The target is a BTB domain-containing protein from Diversisporales.

Target sequence: MSSRNNRYFSDSDDSLSDSSESNNSFDRAFTYFNSIPSTYAIRTLHDMGDQYYQDRRTAYAELQIEGLYDNSGKLQSFYVHREYLVSQSEYFNKIFNDVGSENSLIKISIPSPDTFEPLLEYLYTGNGDKWYDSLSVDNYTGAYENIVFFGLGKDVMNIWMDFYNSTVDSVNSNA

Starting nanobody, numbered sequentially along the chain: EVQLVESGGGLVQAGGSLRLSCVASGITYFYLYMAWYRQPPGNERDWVATIKFFSTDYADSVKGRFTVSRDNAKNTLYLQMNSLEPEDTATYYCWDRFEDIWGQGTLVTVSS

Backbone model:
């Protein structure tokens, strides 16, 4: 059980901001699934996602998010699979190519720790209604920042925009 | 059909100003993450400015002179270019991140 790689990877000094997220990284993330259509690959992953979500026995790595703690005050652990993350996230595609395929402990800082878990579950299950329901007037800004930070696709941003238009903008545009 | 169309380019004297427009059609995420790039004659495409839902950012070479903005009612992204220099001569492109599409470009020529 305890043969895990305990190396830490911190991405706190990462300038993967707007200027460094140039065309090459974005293009590579989507073209690596050229041998199968990317929508079919992601749909297949989502169909199996409930089986693998947080399954420690099959997980490729252990992920911890700075600022997100369990009930005992320790960093909360997420047990994650390369296939689910690299196929849908430019950010994870980059860092998992750097770490390799062994069991690893990876710690990262992100714009909105509080909105991470529902987004991670969506990457596994494709359950857009559940992720939409996790959005609120208090957290939607942070959720947007995480979508951008992880380099996620338009399906995720569409759901965010639907929330904004129905909940935030409809209140503001009743004038 | 998803489409971006730039306009507003032209010939201008150094020190002058131009405003470029990028009109989007068929894009449901228009306002979420867009950018301006430019390609000087015979060179690679360079990043100019980014507009996100809650923030903007600029290349050091244009900071303080260029301003990106948008008009959501018109589905239009703008680039206001002030204090133009001959080195700003390029074809300017808008780009939408989530559709991963480019406009056809609009040529800006800054003469001394």
């Amino acid at each position: 059980m305890s043969s895990r790689n305990n190396r830490y990877f911190s991405d706190s000094d990462d300038s993967l901001s707007d200027s460094s997220e140039s065309n090459n990284s974005f293009d590579r993330a989507f073209t690596y699934f050229n041998s199968i259509p990317s929508t079919y690959a992601i749909r297949t992953l989502h169909d199996m996602g409930d089986q693998y979500y947080q399954d420690r026995r099959t997980a490729y790595a252990e992920l911890q998010i700075e600022g997100l703690y369990d009930n005992s005050g320790k960093l909360q652990s997420f047990y994650v699979h390369r296939e689910y993350l690299v196929s849908q996230s430019e950010y994870f595609n980059k860092i998992f190519n750097d770490v390799g395929s062994e069991n690893s402990l990876i710690k990262i800082s992100i714009p909105s720790p509080d909105t991470f878990e529902p987004l991670l579950e969506y990457l596994y299950t494709g359950n857009g209604d559940k992720w939409y329901d996790s959005l609120s007037v208090d957290n939607y800004t942070g959720a947007y920042e995480n979508i951008v930070f992880f380099g996620l696709g338009k399906d995720v941003m569409n759901i965010w925009m639907d929330f904004y238009n129905s909940t935030v903008d409809s209140v503001n545009s009743n004038a | 059909e998803v489409q971006l169309v730039e306009s507003g380019g032209g010939l201008v004297q150094a020190g002058g100003s131009l405003r470029l427009s990028c009109v989007a059609s068929g894009i449901t995420y228009f306002y979420l993450y867009m950018a301006w790039y430019r390609q000087p004659p015979g060179n690679e495409r360079d990043w100019v400015a980014t507009i996100k839902f809650f923030s903007t950012d600029y290349a050091d070479s244009v900071k303080g002179r260029f301003t990106v903005s948008r008009d959501n009612a018109k589905n239009t992204l703008y680039l206001q270019m002030n204090s133009l220099e001959p080195e700003d001569t390029a074809t300017y492109y808008c780009w939408d991140r989530f559709e991963d599409i480019w406009g056809q470009g609009t040529l800006v020529t800054v003469s001394s």

All structures and outcomes are computed rather than measured, with each effect inferred by comparing predicted interfaces.

## Candidate 1: L32R/K52R/R97I

The first candidate alters all three binding loops of the nanobody. L32 in CDR1 packs against target M157, W160 and M161 and makes a backbone hydrogen bond to Y144. K52 in CDR2 grazes target Y144, E145 and V148, while R97 in CDR3 forms a salt bridge with target E90 and touches G151. The candidate is predicted to bind far worse, and the starting sequence remains the working design. No reliable pose emerges. Placing a charge against a hydrophobic patch and removing a salt bridge could both contribute.

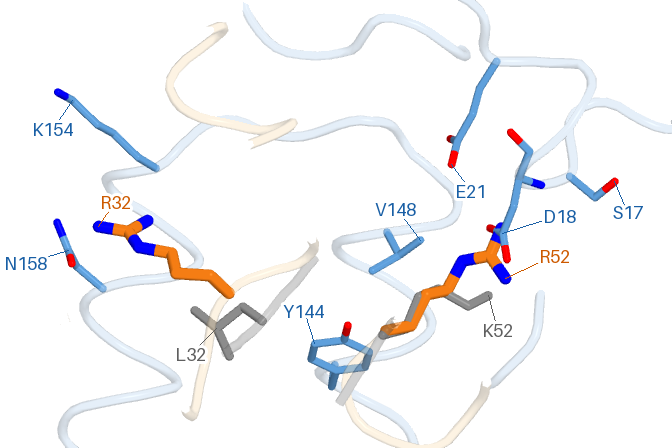
L32R and K52R laid onto the earlier pose near target Y144, V148, K154 and N158, with old side chains gray, new ones orange and target residues blue. Only one of the repeated predictions is pictured each time, with dashes for its possible hydrogen bonds; the description keeps to bonds found in a majority of the models.

## Candidate 2: L32V

Here valine replaces the binder leucine that lies against target M157, W160 and M161. Predicted binding improves, and L32V enters the working design. V32 keeps the backbone hydrogen bond to target Y144 and the contacts with both methionines, but now packs against Y144 instead of W160. The shorter, branched side chain may fit this surface more comfortably while remaining nonpolar.

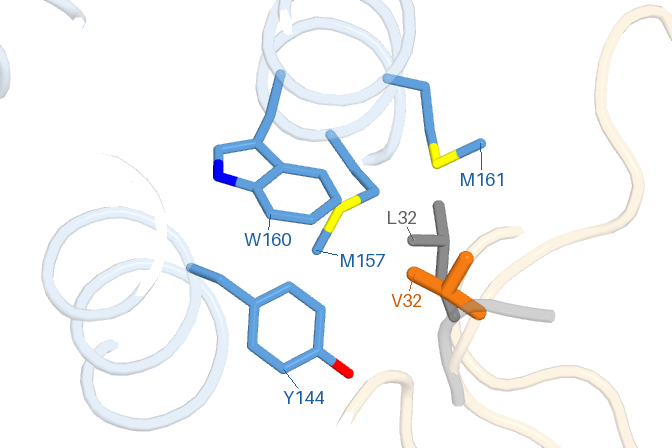
L32V beside target Y144, M157, W160 and M161.

## Candidate 3: Y29S/F53I/F54L

Three aromatic residues of the binder change together. Y29 rests on target N158 and M161 and hydrogen-bonds to D162. F53 sits among target Y144, W160, M161 and Y164, with a backbone hydrogen bond to Y144, and F54 covers target Y140, T141, Y144 and W160. This combination is predicted to bind much worse and is discarded. It cannot be placed with confidence, possibly because smaller side chains cannot reproduce the broad packing of rings against an aromatic surface.

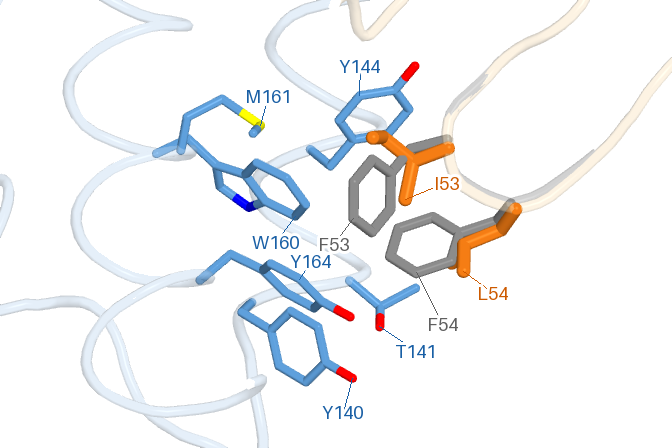
F53I and F54L superimposed on the earlier pose, with target Y140, Y144, W160 and Y164.

## Candidate 4: F53Y

This mutation adds a hydroxyl to the binder ring surrounded by target Y144, W160, M161 and Y164. Modelled binding falls sharply, so phenylalanine stays. No dependable pose is available to inspect, but the site may lack either the room or the hydrogen-bonding partner that a buried hydroxyl needs.

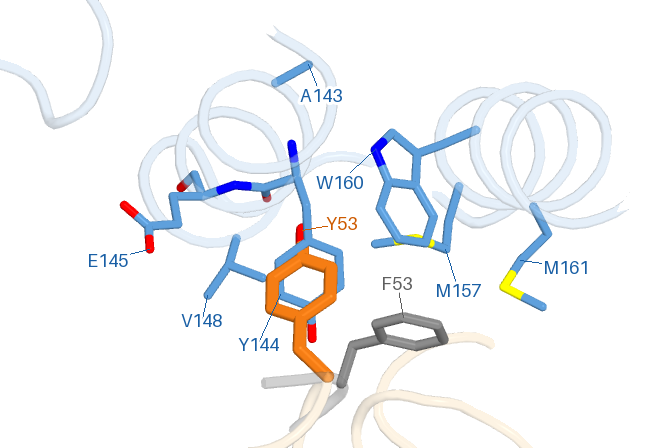
F53Y laid onto the earlier pose among target Y144, M157, W160 and M161.

## Candidate 5: Y31I/V32L/F53L

Binder Y31 has no persistent target contact, V32 lies against target Y144, M157 and M161, and F53 occupies the adjoining aromatic site. With all three mutated, the nanobody is predicted to bind far worse, and the working design is unchanged. L32 and L53 retain their backbone hydrogen bonds, but L32 no longer packs against target Y144, and L53 misses M161 and Y164. Binder F54 also loses target Y140 and W160, although binder F30 gains Y164. Leucine probably fills the phenylalanine site incompletely, though its effect is not isolated.

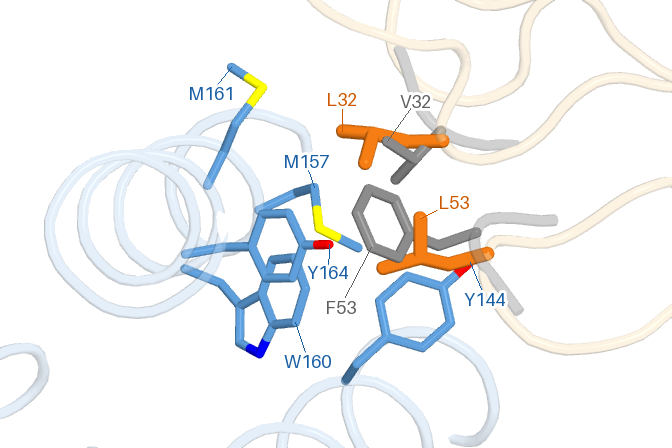
F53L and V32L with target Y144, M157, W160, M161 and Y164.

## Candidate 6: V32E/R97Y/E99L

Glutamate replaces the binder valine next to target Y144, M157 and M161. Uncharged residues replace R97 and E99, which form salt bridges with target E90 and K154, respectively. The prediction is for much worse binding, and none of the mutations is kept. No convincing pose is found. Burying a carboxylate and giving up both charge pairs are plausible costs.

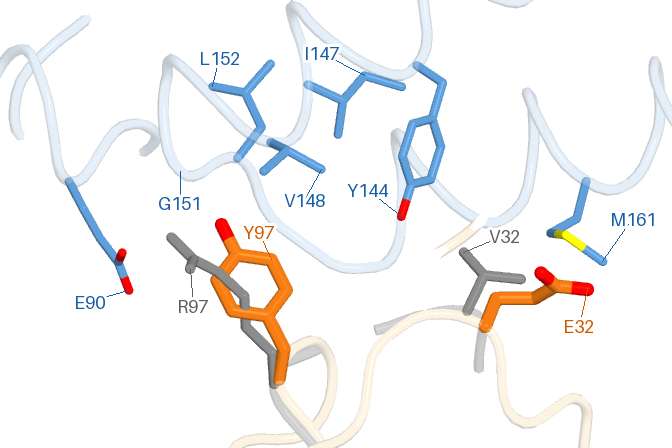
V32E and R97Y placed on the earlier pose, near target E90, Y144, G151 and M161.

## Candidate 7: Y33F/F54I/R97G

In the working design, Y33 contacts target V148, F54 spans target Y140, T141, Y144 and W160, and R97 pairs with target E90. Their joint replacement is predicted to bind far worse and is set aside. The model gives no trustworthy pose, so the loss cannot be apportioned among the missing hydroxyl, ring and charge.

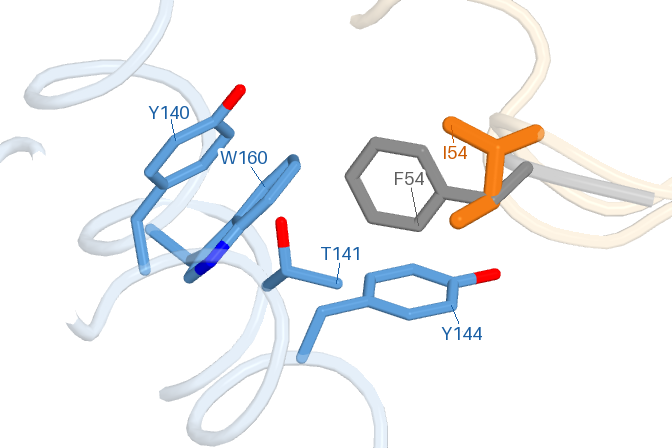
F54I overlaid on the earlier pose, with target Y140, T141, Y144 and W160.

## Candidate 8: F98N

F98 in the binder's CDR3 lies across target I147, G153, K154 and M157, where a loop meets a helix. With asparagine here, the nanobody is predicted to bind worse, so F98 is retained. N98 still touches target K154 and M157 and gains a hydrogen bond to N158, but loses I147 and G153. Binder R97 picks up target G151. The new contacts apparently do not repay the loss of the ring's packing.

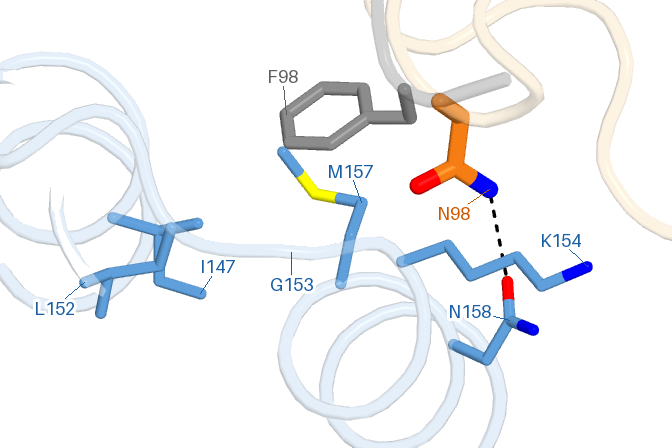
F98N with target I147, G153, K154, M157 and N158.

## Candidate 9: Y31L

Leucine replaces a CDR1 tyrosine that makes no consistent contact with the target. Expected binding is worse, and the working design keeps Y31. L31 likewise has no stable partner, although the pose shifts. The contacts do not explain this result, which may reflect an indirect effect on the surrounding loop.

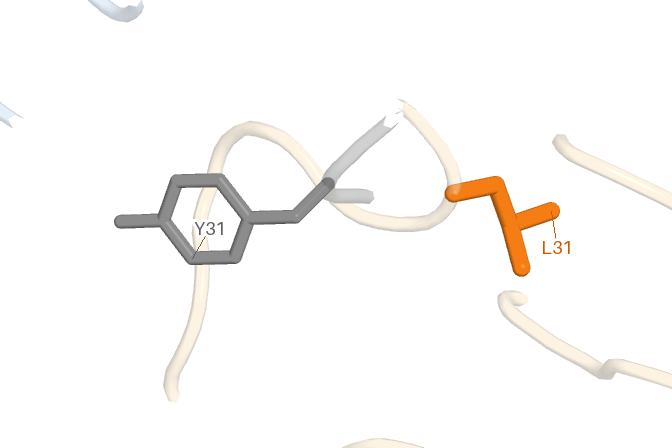
Y31L with the old binder laid onto the new pose and no target residue close enough to draw.

## Candidate 10: Y33H

Binder Y33, which leans on target V148, becomes histidine. The candidate is predicted to bind worse and is not carried forward. H33 only brushes V148, suggesting that the smaller, more polar ring covers this hydrophobic side chain less well.

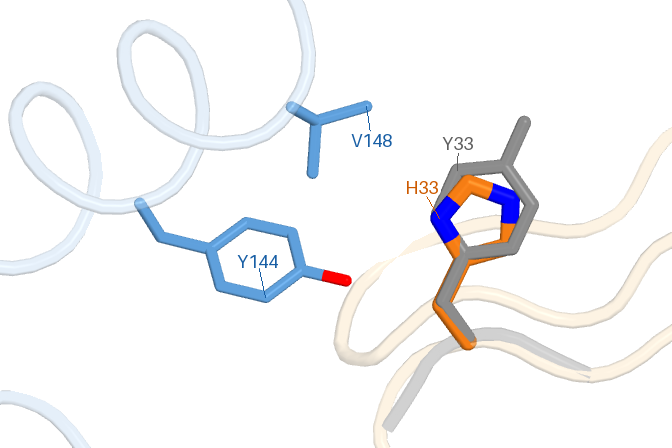
Y33H near target Y144 and V148, with the old binder laid onto the new pose.

## Candidate 11: F53Y/R97I/E99R

These mutations affect the binder ring among target Y144, W160, M161 and Y164, together with the salt bridges to target E90 and K154. A large drop in predicted binding leaves the working design as it was. There is no reliable pose. R99 might repel target K154, but F53Y alone already causes a large predicted loss, so little can be concluded about the CDR3 charges.

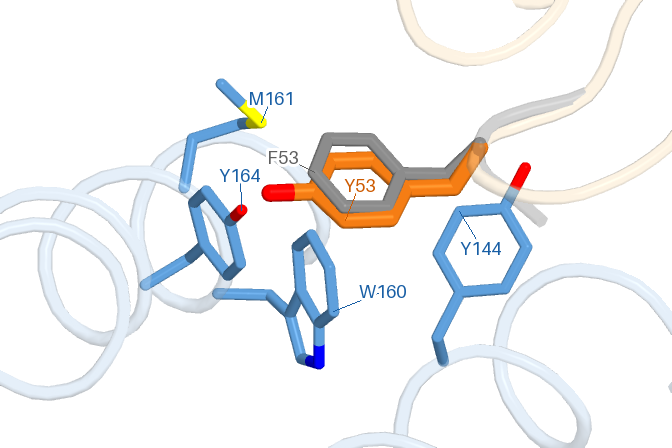
F53Y set onto the earlier pose beside target Y144, W160, M161 and Y164.

## Candidate 12: K52G/S55E/F98Y

Binder K52 only skims target Y144 and V148, S55 has no lasting contact, and F98 covers target I147, G153, K154 and M157. This candidate is predicted to bind better and becomes the working design. E55 now packs against target Y144 and hydrogen-bonds to it, while binder V32 loses its backbone bond to that residue. G52 makes only marginal contact with Y144, and Y98 keeps target G153, K154 and M157 but not I147. The glutamate's new interaction is a plausible source of the gain, perhaps with glycine making room, but no mutation is tested alone.

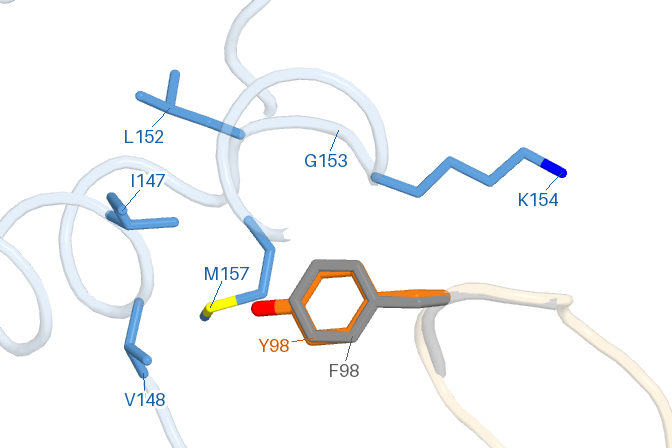
F98Y near target I147, G153, K154 and M157, with the old binder superimposed on the new pose.

## Candidate 13: Y29I/F53I/E55Q

All three original residues combine packing with a hydrogen bond. Binder Y29 engages target N158, M161 and D162, F53 engages Y144, W160, M161 and Y164, and E55 engages Y144. Binding is predicted to be far worse, and the mutations are dropped. In a shifted pose, I29 has no stable contact and Q55 merely grazes target V148. I53 keeps the backbone bond and its packing with target Y144 and W160 but, like leucine earlier, misses M161 and Y164. The decline probably reflects several weakened contacts.

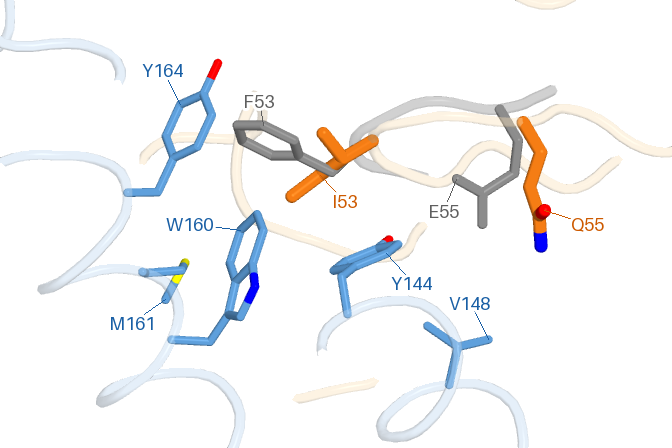
F53I and E55Q with target Y144, V148, W160, M161 and Y164.

## Candidate 14: F53Y

F53Y recurs in the updated working design, where F53 still lies among target Y144, W160, M161 and Y164. Again the nanobody is predicted to bind far worse, and F53 stays. This time it adopts a different pose, with Y53 against target V148 and F149 and without its backbone bond to Y144. The move supports the inference that the original site accommodates a hydroxyl poorly.

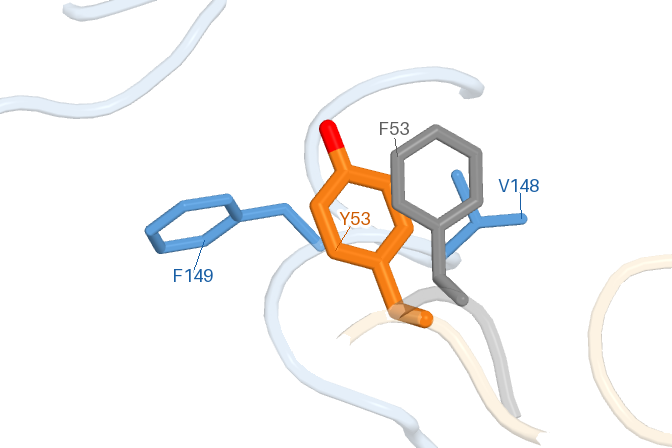
F53Y beside target V148 and F149, with the old binder laid onto the new pose.

## Candidate 15: Y29F/Y31A/Y98R

Three binder tyrosines are replaced. Y29 touches target N158 and M161 and hydrogen-bonds to D162, Y31 has no regular partner, and Y98 lies on target G153, K154 and M157. Computed binding is much worse, so the working design stands. No pose is well supported. Phenylalanine cannot make a side-chain hydrogen bond to D162, and arginine brings a positive charge near K154, either of which could matter.

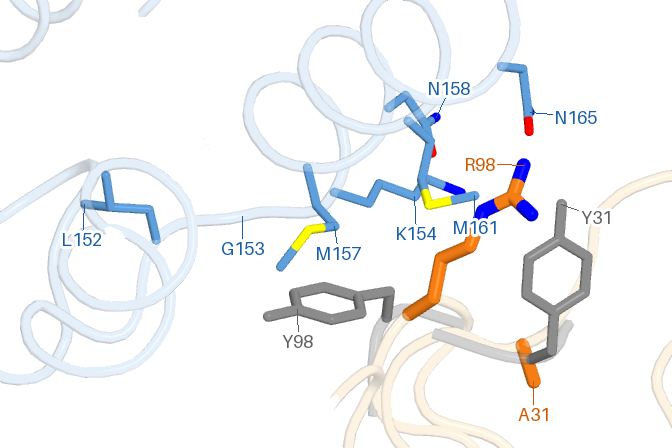
Y98R and Y31A laid onto the earlier pose, with target G153, K154, M157, M161 and N165.

## Candidate 16: F30S/Y31L/D57E

Binder F30 and Y31 in CDR1 and D57 in CDR2 all lack sustained contact with the target. Mutated together, they give a nanobody that is predicted to bind better, and all three changes are kept. The new residues also lack sustained contacts, so direct interactions do not explain the gain. Because Y31L alone was unfavorable in an earlier background, its effect may depend on context or be outweighed by the other mutations.

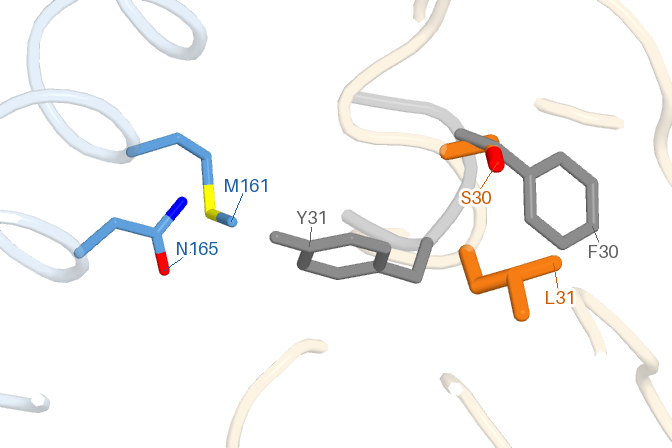
Y31L and F30S with target M161 and N165.

## The final design and its interface

Candidate 16 is the best design overall. It carries F30S/Y31L/L32V/K52G/S55E/D57E/F98Y and is predicted to bind far better than the starting nanobody, with a confidently modelled interface.

Final sequence: EVQLVESGGGLVQAGGSLRLSCVASGITYSLVYMAWYRQPPGNERDWVATIGFFETEYADSVKGRFTVSRDNAKNTLYLQMNSLEPEDTATYYCWDRYEDIWGQGTLVTVSS

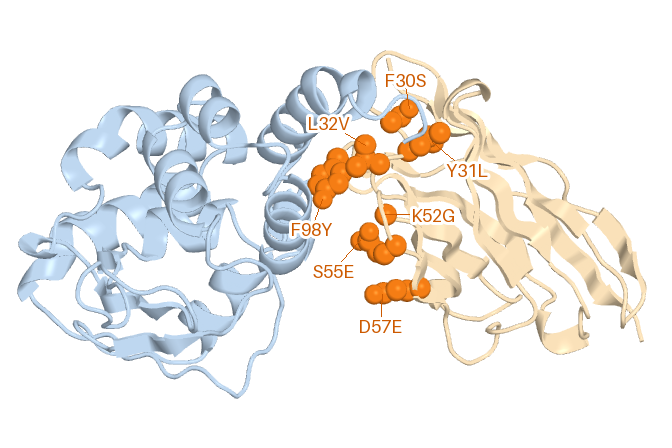
The final complex, with the target pale blue, the binder pale orange and side chains that differ from the start as orange spheres.

The predictions favor a binder that covers the target's helical surface around Y144, M157, W160, M161 and Y164 with closely fitting nonpolar side chains. Phenylalanine at binder position 53 is the clearest preference, with F54 packing alongside it, although position 54 was changed only in combinations. Valine is preferred to leucine at 32, and tyrosine to histidine at 33, over target V148. Position 98 favors an aromatic ring, either phenylalanine or tyrosine, against target G153, K154 and M157.

Polar contacts surround this core: binder Y29 and E55 hydrogen-bond to target D162 and Y144, and binder R97 and E99 pair with target E90 and K154. These appear worth preserving, though none was tested in isolation. The predictions argue against a hydroxyl at 53 and smaller polar residues at 33 or 98. On the weaker evidence of combined mutations, they also disfavor aliphatic residues at 53 and 54, a charge at 32, and removal of the CDR3 salt bridges.